Binding a strand edge on a bacterial GIY-YIG protein with a nanobody

An exposed strand edge poses a mixed chemical problem: its backbone offers hydrogen bonds, while the side chains around it can be greasy, charged or both. Here the target is a bacterial GIY-YIG domain-containing protein, and the site combines such a strand with a neighbouring helix and the end of the chain.

The target sequence is: MINSVNKKNWCIYILLCRDGSLYTGSTNDLENRIKTHSLGKGAKYTRSRLPVKLFYFENLINQSEALKREAQIKKLSRKEKLKLSK

The starting nanobody is: QVQLVETGGGLVQPGGSLRLSCTASGFTFSNYIMNWVRQAPGKGLEWLSGISGILGTIYYADSVKGRFTISRDNAKNTLYLQMNSLQPDDTAVYFCAKDRILFQPTEPNLDDFDYWGQGTQVTVSS

Numbering runs sequentially along each chain rather than following an antibody scheme. Every effect described rests on a computational assessment of a predicted interface, so neither structures nor outcomes are measured.

At the start, CDR3 residues Leu102 and Phe103 form backbone hydrogen bonds with target Leu54, while Ile101, Gln104 and Asp112 surround target Lys53. Asn31 in CDR1 and Ile54 in CDR2 rest against target Phe57, Leu55 meets target Glu31, and Tyr32 reaches target Ser85 and Lys86. Each round modifies the best design so far, called the reference, and is compared with it. Residues belong to the nanobody unless labelled as the target's.

Round 1 tries Phe103Tyr in CDR3, and there is reason to expect that it makes binding stronger. The ring still lies against target Ile34 and the backbone bond to target Leu54 remains, although packing against that leucine drops away. A hydroxyl may suit a partly exposed ring edge, but the contacts do not explain the gain. This variant becomes the reference.

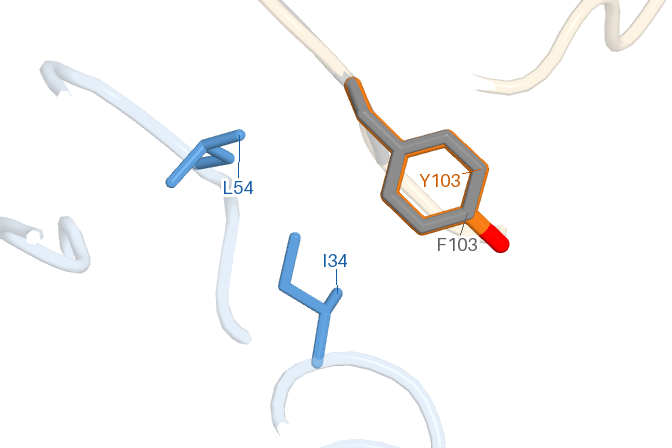
Phe103Tyr beside target Ile34 and Leu54, with the old side chain in gray, the new one in orange and target residues in blue. In every panel, a dashed line is a polar contact in that particular model; the text follows the consensus of the predictions, so the two can differ.

If we introduce Ile101Phe/Gln104Val in CDR3 for round 2, the prediction is steady binding. Ile101 touches only target Lys53, whereas the larger ring also reaches target Leu16 and Phe55. Valine keeps the glutamine's contact with target Lys53, and Tyr103 picks up packing against target Leu54. The broader contact brings no net advantage, so the reference stays.

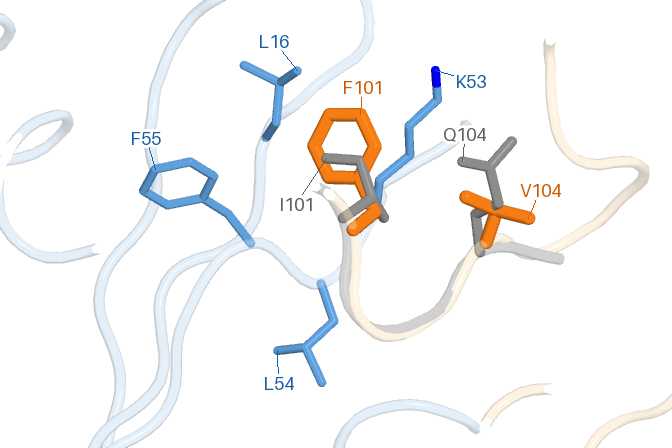
Ile101Phe/Gln104Val with target Leu16, Lys53, Leu54 and Phe55.

Round 3 is Gly26Ala in CDR1: a probable wash for predicted binding. Glycine only grazes target Lys86, and alanine has no consistent partner. The added methyl seems too peripheral to matter and is not kept.

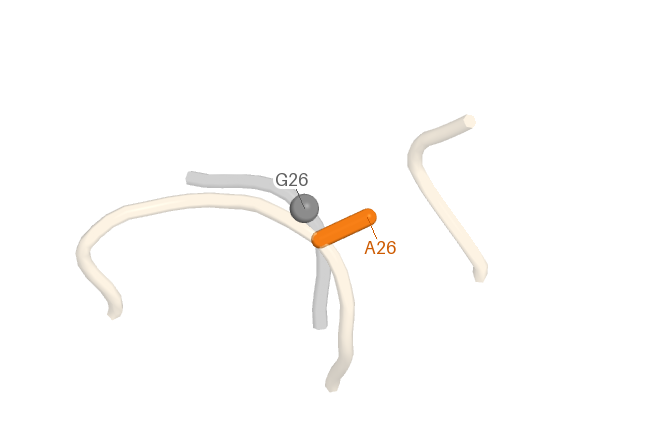
Gly26Ala, with no target residue near enough to be drawn.

In round 4, there is reason to expect that Gln104Val/Asp112Gly in CDR3 makes binding much weaker. In the reference, Gln104 lies against target Lys53 and Asp112 forms a salt bridge with it. The variant cannot be placed reliably on the target, so its contacts are unknown. Glycine removes a charge and frees the backbone, which could unsettle the loop, but this round cannot separate the two changes. Both are dropped.

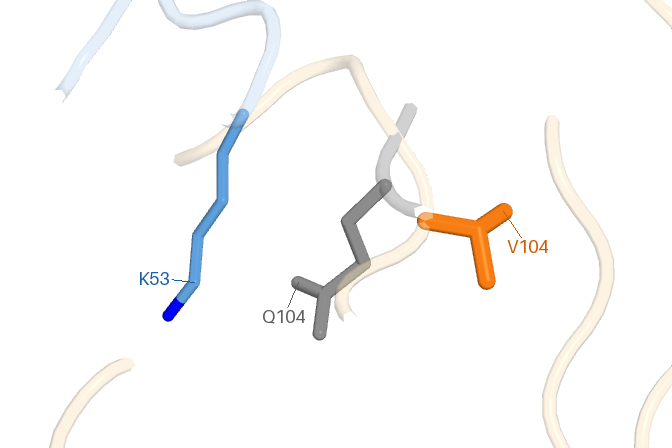
Gln104Val near target Lys53, with the variant laid onto the earlier design's pose.

If we introduce Ile101Val/Leu102Phe in CDR3 for round 5, we can expect far looser binding. Val101 touches target Phe55 as well as Lys53, and Phe102 keeps the leucine's backbone bond and its packing against target Leu54, Tyr56 and Phe57. However, the nanobody shifts. Asn31 leaves target Phe57, Tyr32 trades a hydrogen bond to the target Lys86 backbone for one to target Ser85, and Tyr103 gains contact with target Leu54. A bulky ring so near the paired backbones may force the move, though the valine could contribute. The reference stands.

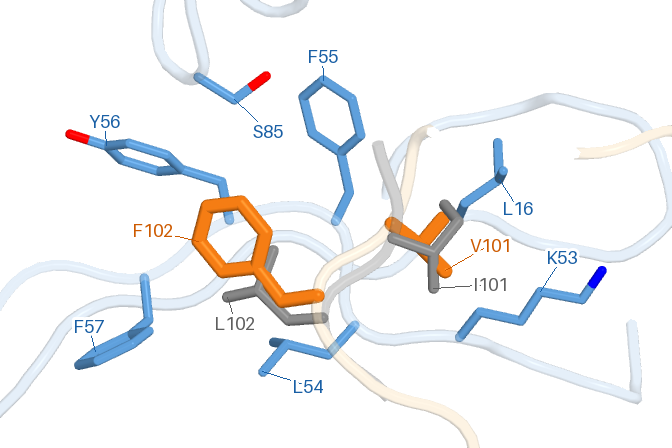
Ile101Val/Leu102Phe among target Leu16, Lys53, Leu54, Phe55, Tyr56, Phe57 and Ser85.

Round 6 is Leu55Phe in CDR2: a probable improvement in modelled binding. Leucine reaches only target Glu31, while phenylalanine spreads across target Leu30, Glu31 and Ile34. The broad ring plausibly covers more of the helix's nonpolar surface, shielding it from water. Elsewhere, Tyr103 gains packing against target Leu54 and Asn31 slips away from target Phe57. Phe55 joins Tyr103 in the reference.

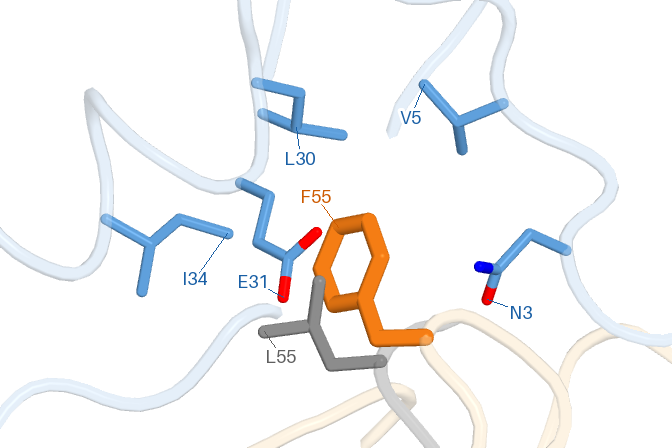
Leu55Phe with target Asn3, Val5, Leu30, Glu31 and Ile34.

For round 7, there is reason to expect that Asn109Gln in CDR3 makes binding neither stronger nor weaker. The extra methylene turns a glancing contact with target Lys53 into a hydrogen bond. Exposed polar groups already bond well to water, which may be why pairing them earns nothing here. Asn109 stays.

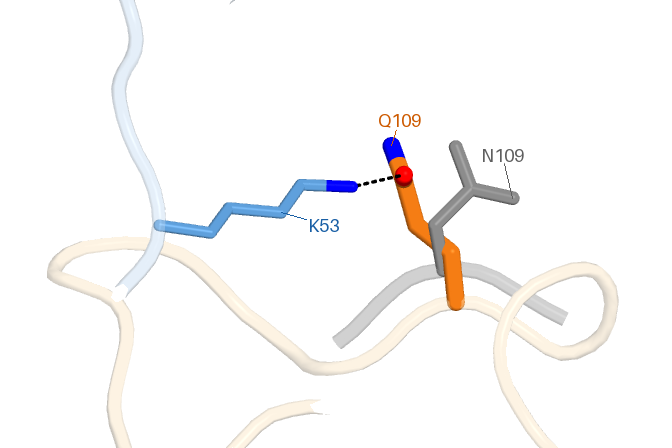
Asn109Gln beside target Lys53.

If we introduce Asn31Arg/Pro105Glu, in CDR1 and CDR3 respectively, round 8 gives tighter predicted binding. Where asparagine only brushes target Phe57, arginine lies against it and hydrogen bonds to its backbone. Glu105 settles against target Ser38, whereas proline only skims target Ser38 and Val52. Longer reach may help at either position, and the credit cannot be divided. Both changes enter the reference.

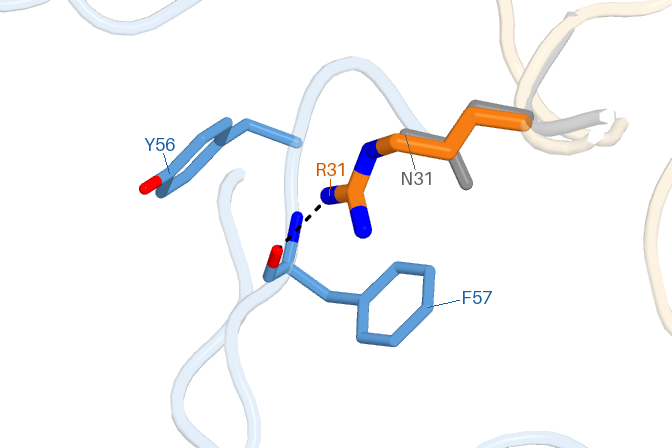
Asn31Arg with target Tyr56 and Phe57.

Round 9 is Asp112Ser in CDR3: computationally, a probable wash. The salt bridge to target Lys53 disappears, and serine finds no lasting contact. That charge pair therefore looks dispensable here, suggesting that round 4 reflects glycine's flexibility or the combination of changes more than lost charge alone. The reference keeps Asp112.

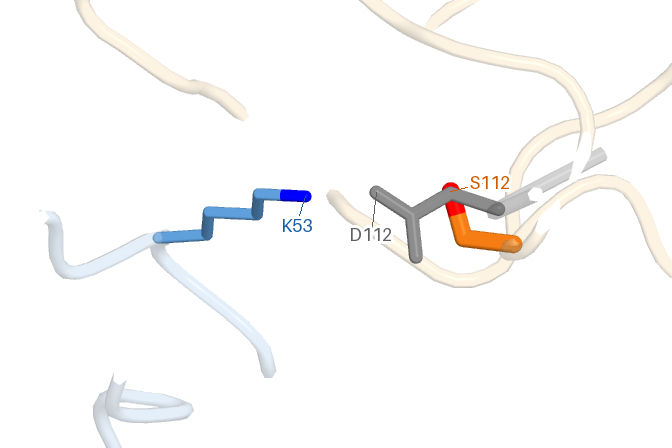
Asp112Ser near target Lys53.

Round 10 takes Ile101Phe alone, and there is reason to expect unchanged binding strength. Contact again widens from target Lys53, now including target Leu16, Leu54 and Phe55, while Tyr32 loses its bond to the target Lys86 backbone. Gain and loss may cancel, or both may be minor. As in round 2, the ring is not carried forward.

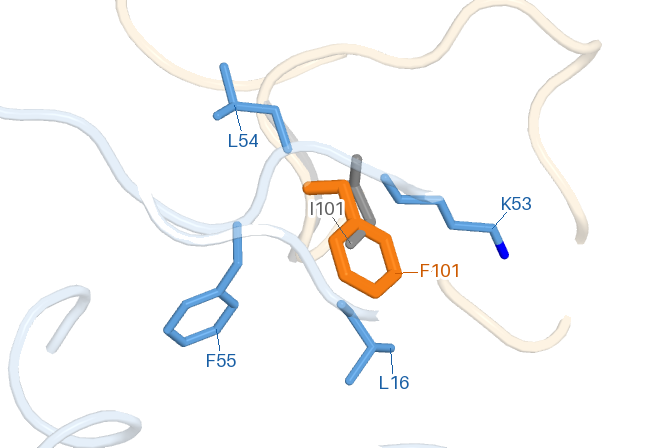
Ile101Phe with target Leu16, Lys53, Leu54 and Phe55.

If we introduce Ile54Val in CDR2 for round 11, modelled binding holds steady. Valine rests on target Phe57 just as isoleucine does. A smaller branched hydrocarbon apparently serves this aromatic neighbour equally well, and the reference is unchanged.

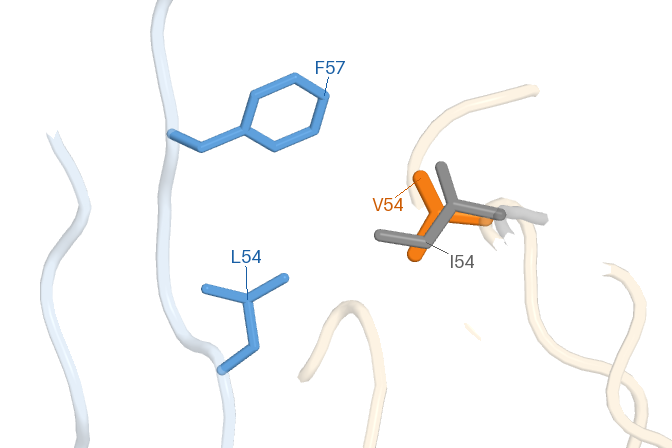
Ile54Val beside target Leu54 and Phe57.

Round 12 is Ile54Asn/Tyr103Phe, spanning CDR2 and CDR3: a probable impairment of predicted binding. The polar asparagine gives up isoleucine's contact with target Phe57. Phe103 retains the tyrosine's backbone bond and its packing against target Ile34 and Leu54, and the nanobody's Phe55 gains contact with target Leu54. Lost hydrophobic cover is a plausible cost, but the pair also reverses the favorable change from round 1, so either could be responsible. Neither is kept.

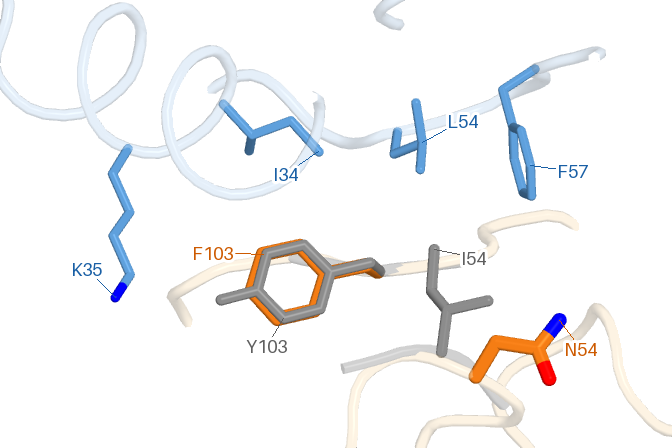
Ile54Asn/Tyr103Phe with target Ile34, Lys35, Leu54 and Phe57.

In round 13, there is reason to expect that Asn109Pro in CDR3 leaves binding about where it is. Both residues make only marginal contact with target Lys53. Proline restricts the backbone, and the loop seems to accept that without benefiting, so Asn109 remains.

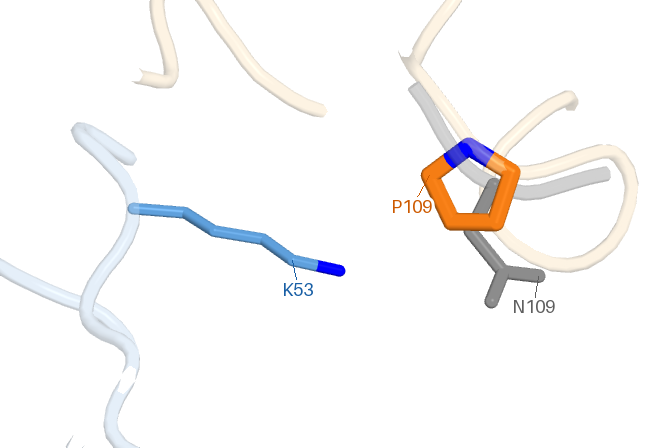
Asn109Pro near target Lys53.

If we introduce Phe55Tyr in CDR2 for round 14, we should expect similar binding. Tyrosine still lies against target Glu31 and adds a hydrogen bond to its backbone, but gives up packing against target Leu30 and Ile34. This looks like an even exchange of nonpolar contact for a polar one. The reference retains phenylalanine.

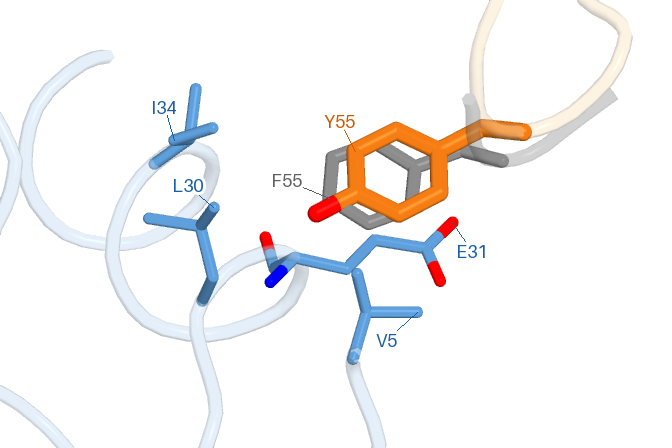
Phe55Tyr with target Val5, Leu30, Glu31 and Ile34.

Round 15 is Tyr32Phe in CDR1: a probable wash in the prediction. Removing the hydroxyl eliminates hydrogen bonds to target Ser85 and the target Lys86 backbone, leaving the ring leaning on that lysine. Chain ends are often mobile and well solvated, which may make such bonds worth little. Tyr32 stays.

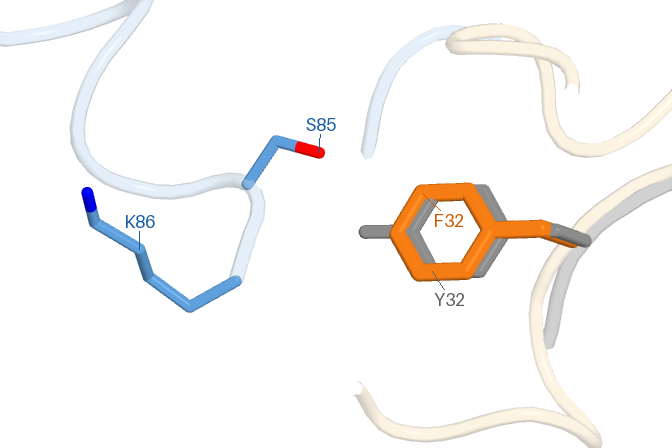
Tyr32Phe beside target Ser85 and Lys86.

Round 16 isolates Gln104Val, and there is reason to expect binding that is neither stronger nor weaker. Valine preserves the contact with target Lys53, and Asp112 now also packs against that lysine. The glutamine's amide seems unnecessary, and valine alone is unlikely to explain round 4. The change is not adopted.

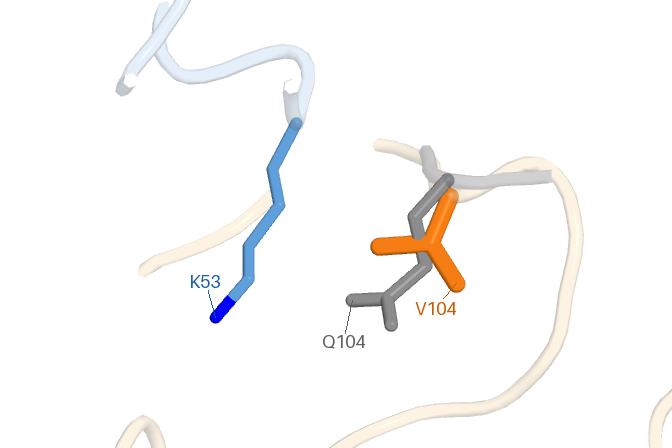
Gln104Val beside target Lys53.

If we introduce Arg31Lys in CDR1 for round 17, the computed result is steady binding. Lysine keeps the positive charge but loses both the packing and the backbone hydrogen bond at target Phe57. Those contacts thus seem inessential, leaving open whether the round 8 gain comes from charge at position 31, from Glu105 or from both. Arg31 is retained.

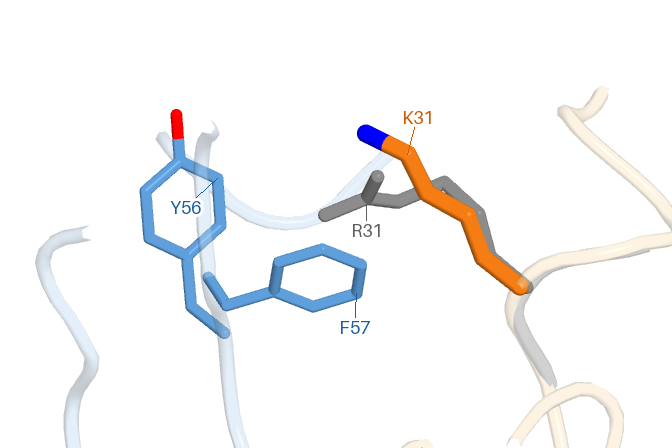
Arg31Lys with target Tyr56 and Phe57.

The best design overall is the reference from round 8, carrying Asn31Arg/Leu55Phe/Phe103Tyr/Pro105Glu. Its interface is confidently modelled, and its predicted binding is far better than that of the start.

Its sequence is: QVQLVETGGGLVQPGGSLRLSCTASGFTFSRYIMNWVRQAPGKGLEWLSGISGIFGTIYYADSVKGRFTISRDNAKNTLYLQMNSLQPDDTAVYFCAKDRILYQETEPNLDDFDYWGQGTQVTVSS

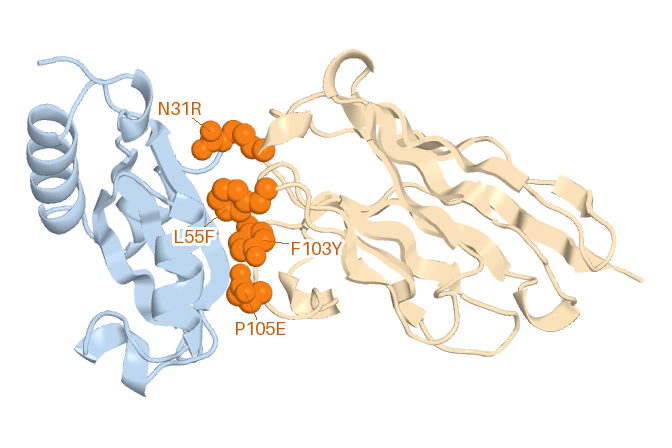
The whole final complex, with the target in pale blue, the nanobody in pale orange and side chains that differ from the start as orange spheres.

For this target, the predictions favor a binder that pairs the backbone of positions 102 and 103 with target Leu54, using leucine at 102 along the strand and tyrosine at 103 against target Ile34. They favor an aromatic ring at position 55 against the helix, either phenylalanine or tyrosine, and are equally content with isoleucine or valine at 54 against target Phe57. A long basic residue at 31 together with glutamate at 105 is also favored, though their separate contributions are unresolved.

Extra contacts around target Lys53 bring no predicted benefit, and the salt bridge there or the hydrogen bonds to the target's tail can each be given up. The combinations to avoid are glycine at 112 with valine at 104, phenylalanine at 102 with valine at 101 and, less severely, asparagine at 54 with phenylalanine at 103. Overall, the predictions favor keeping CDR3 seated on the strand while covering the neighbouring helix with aromatic side chains.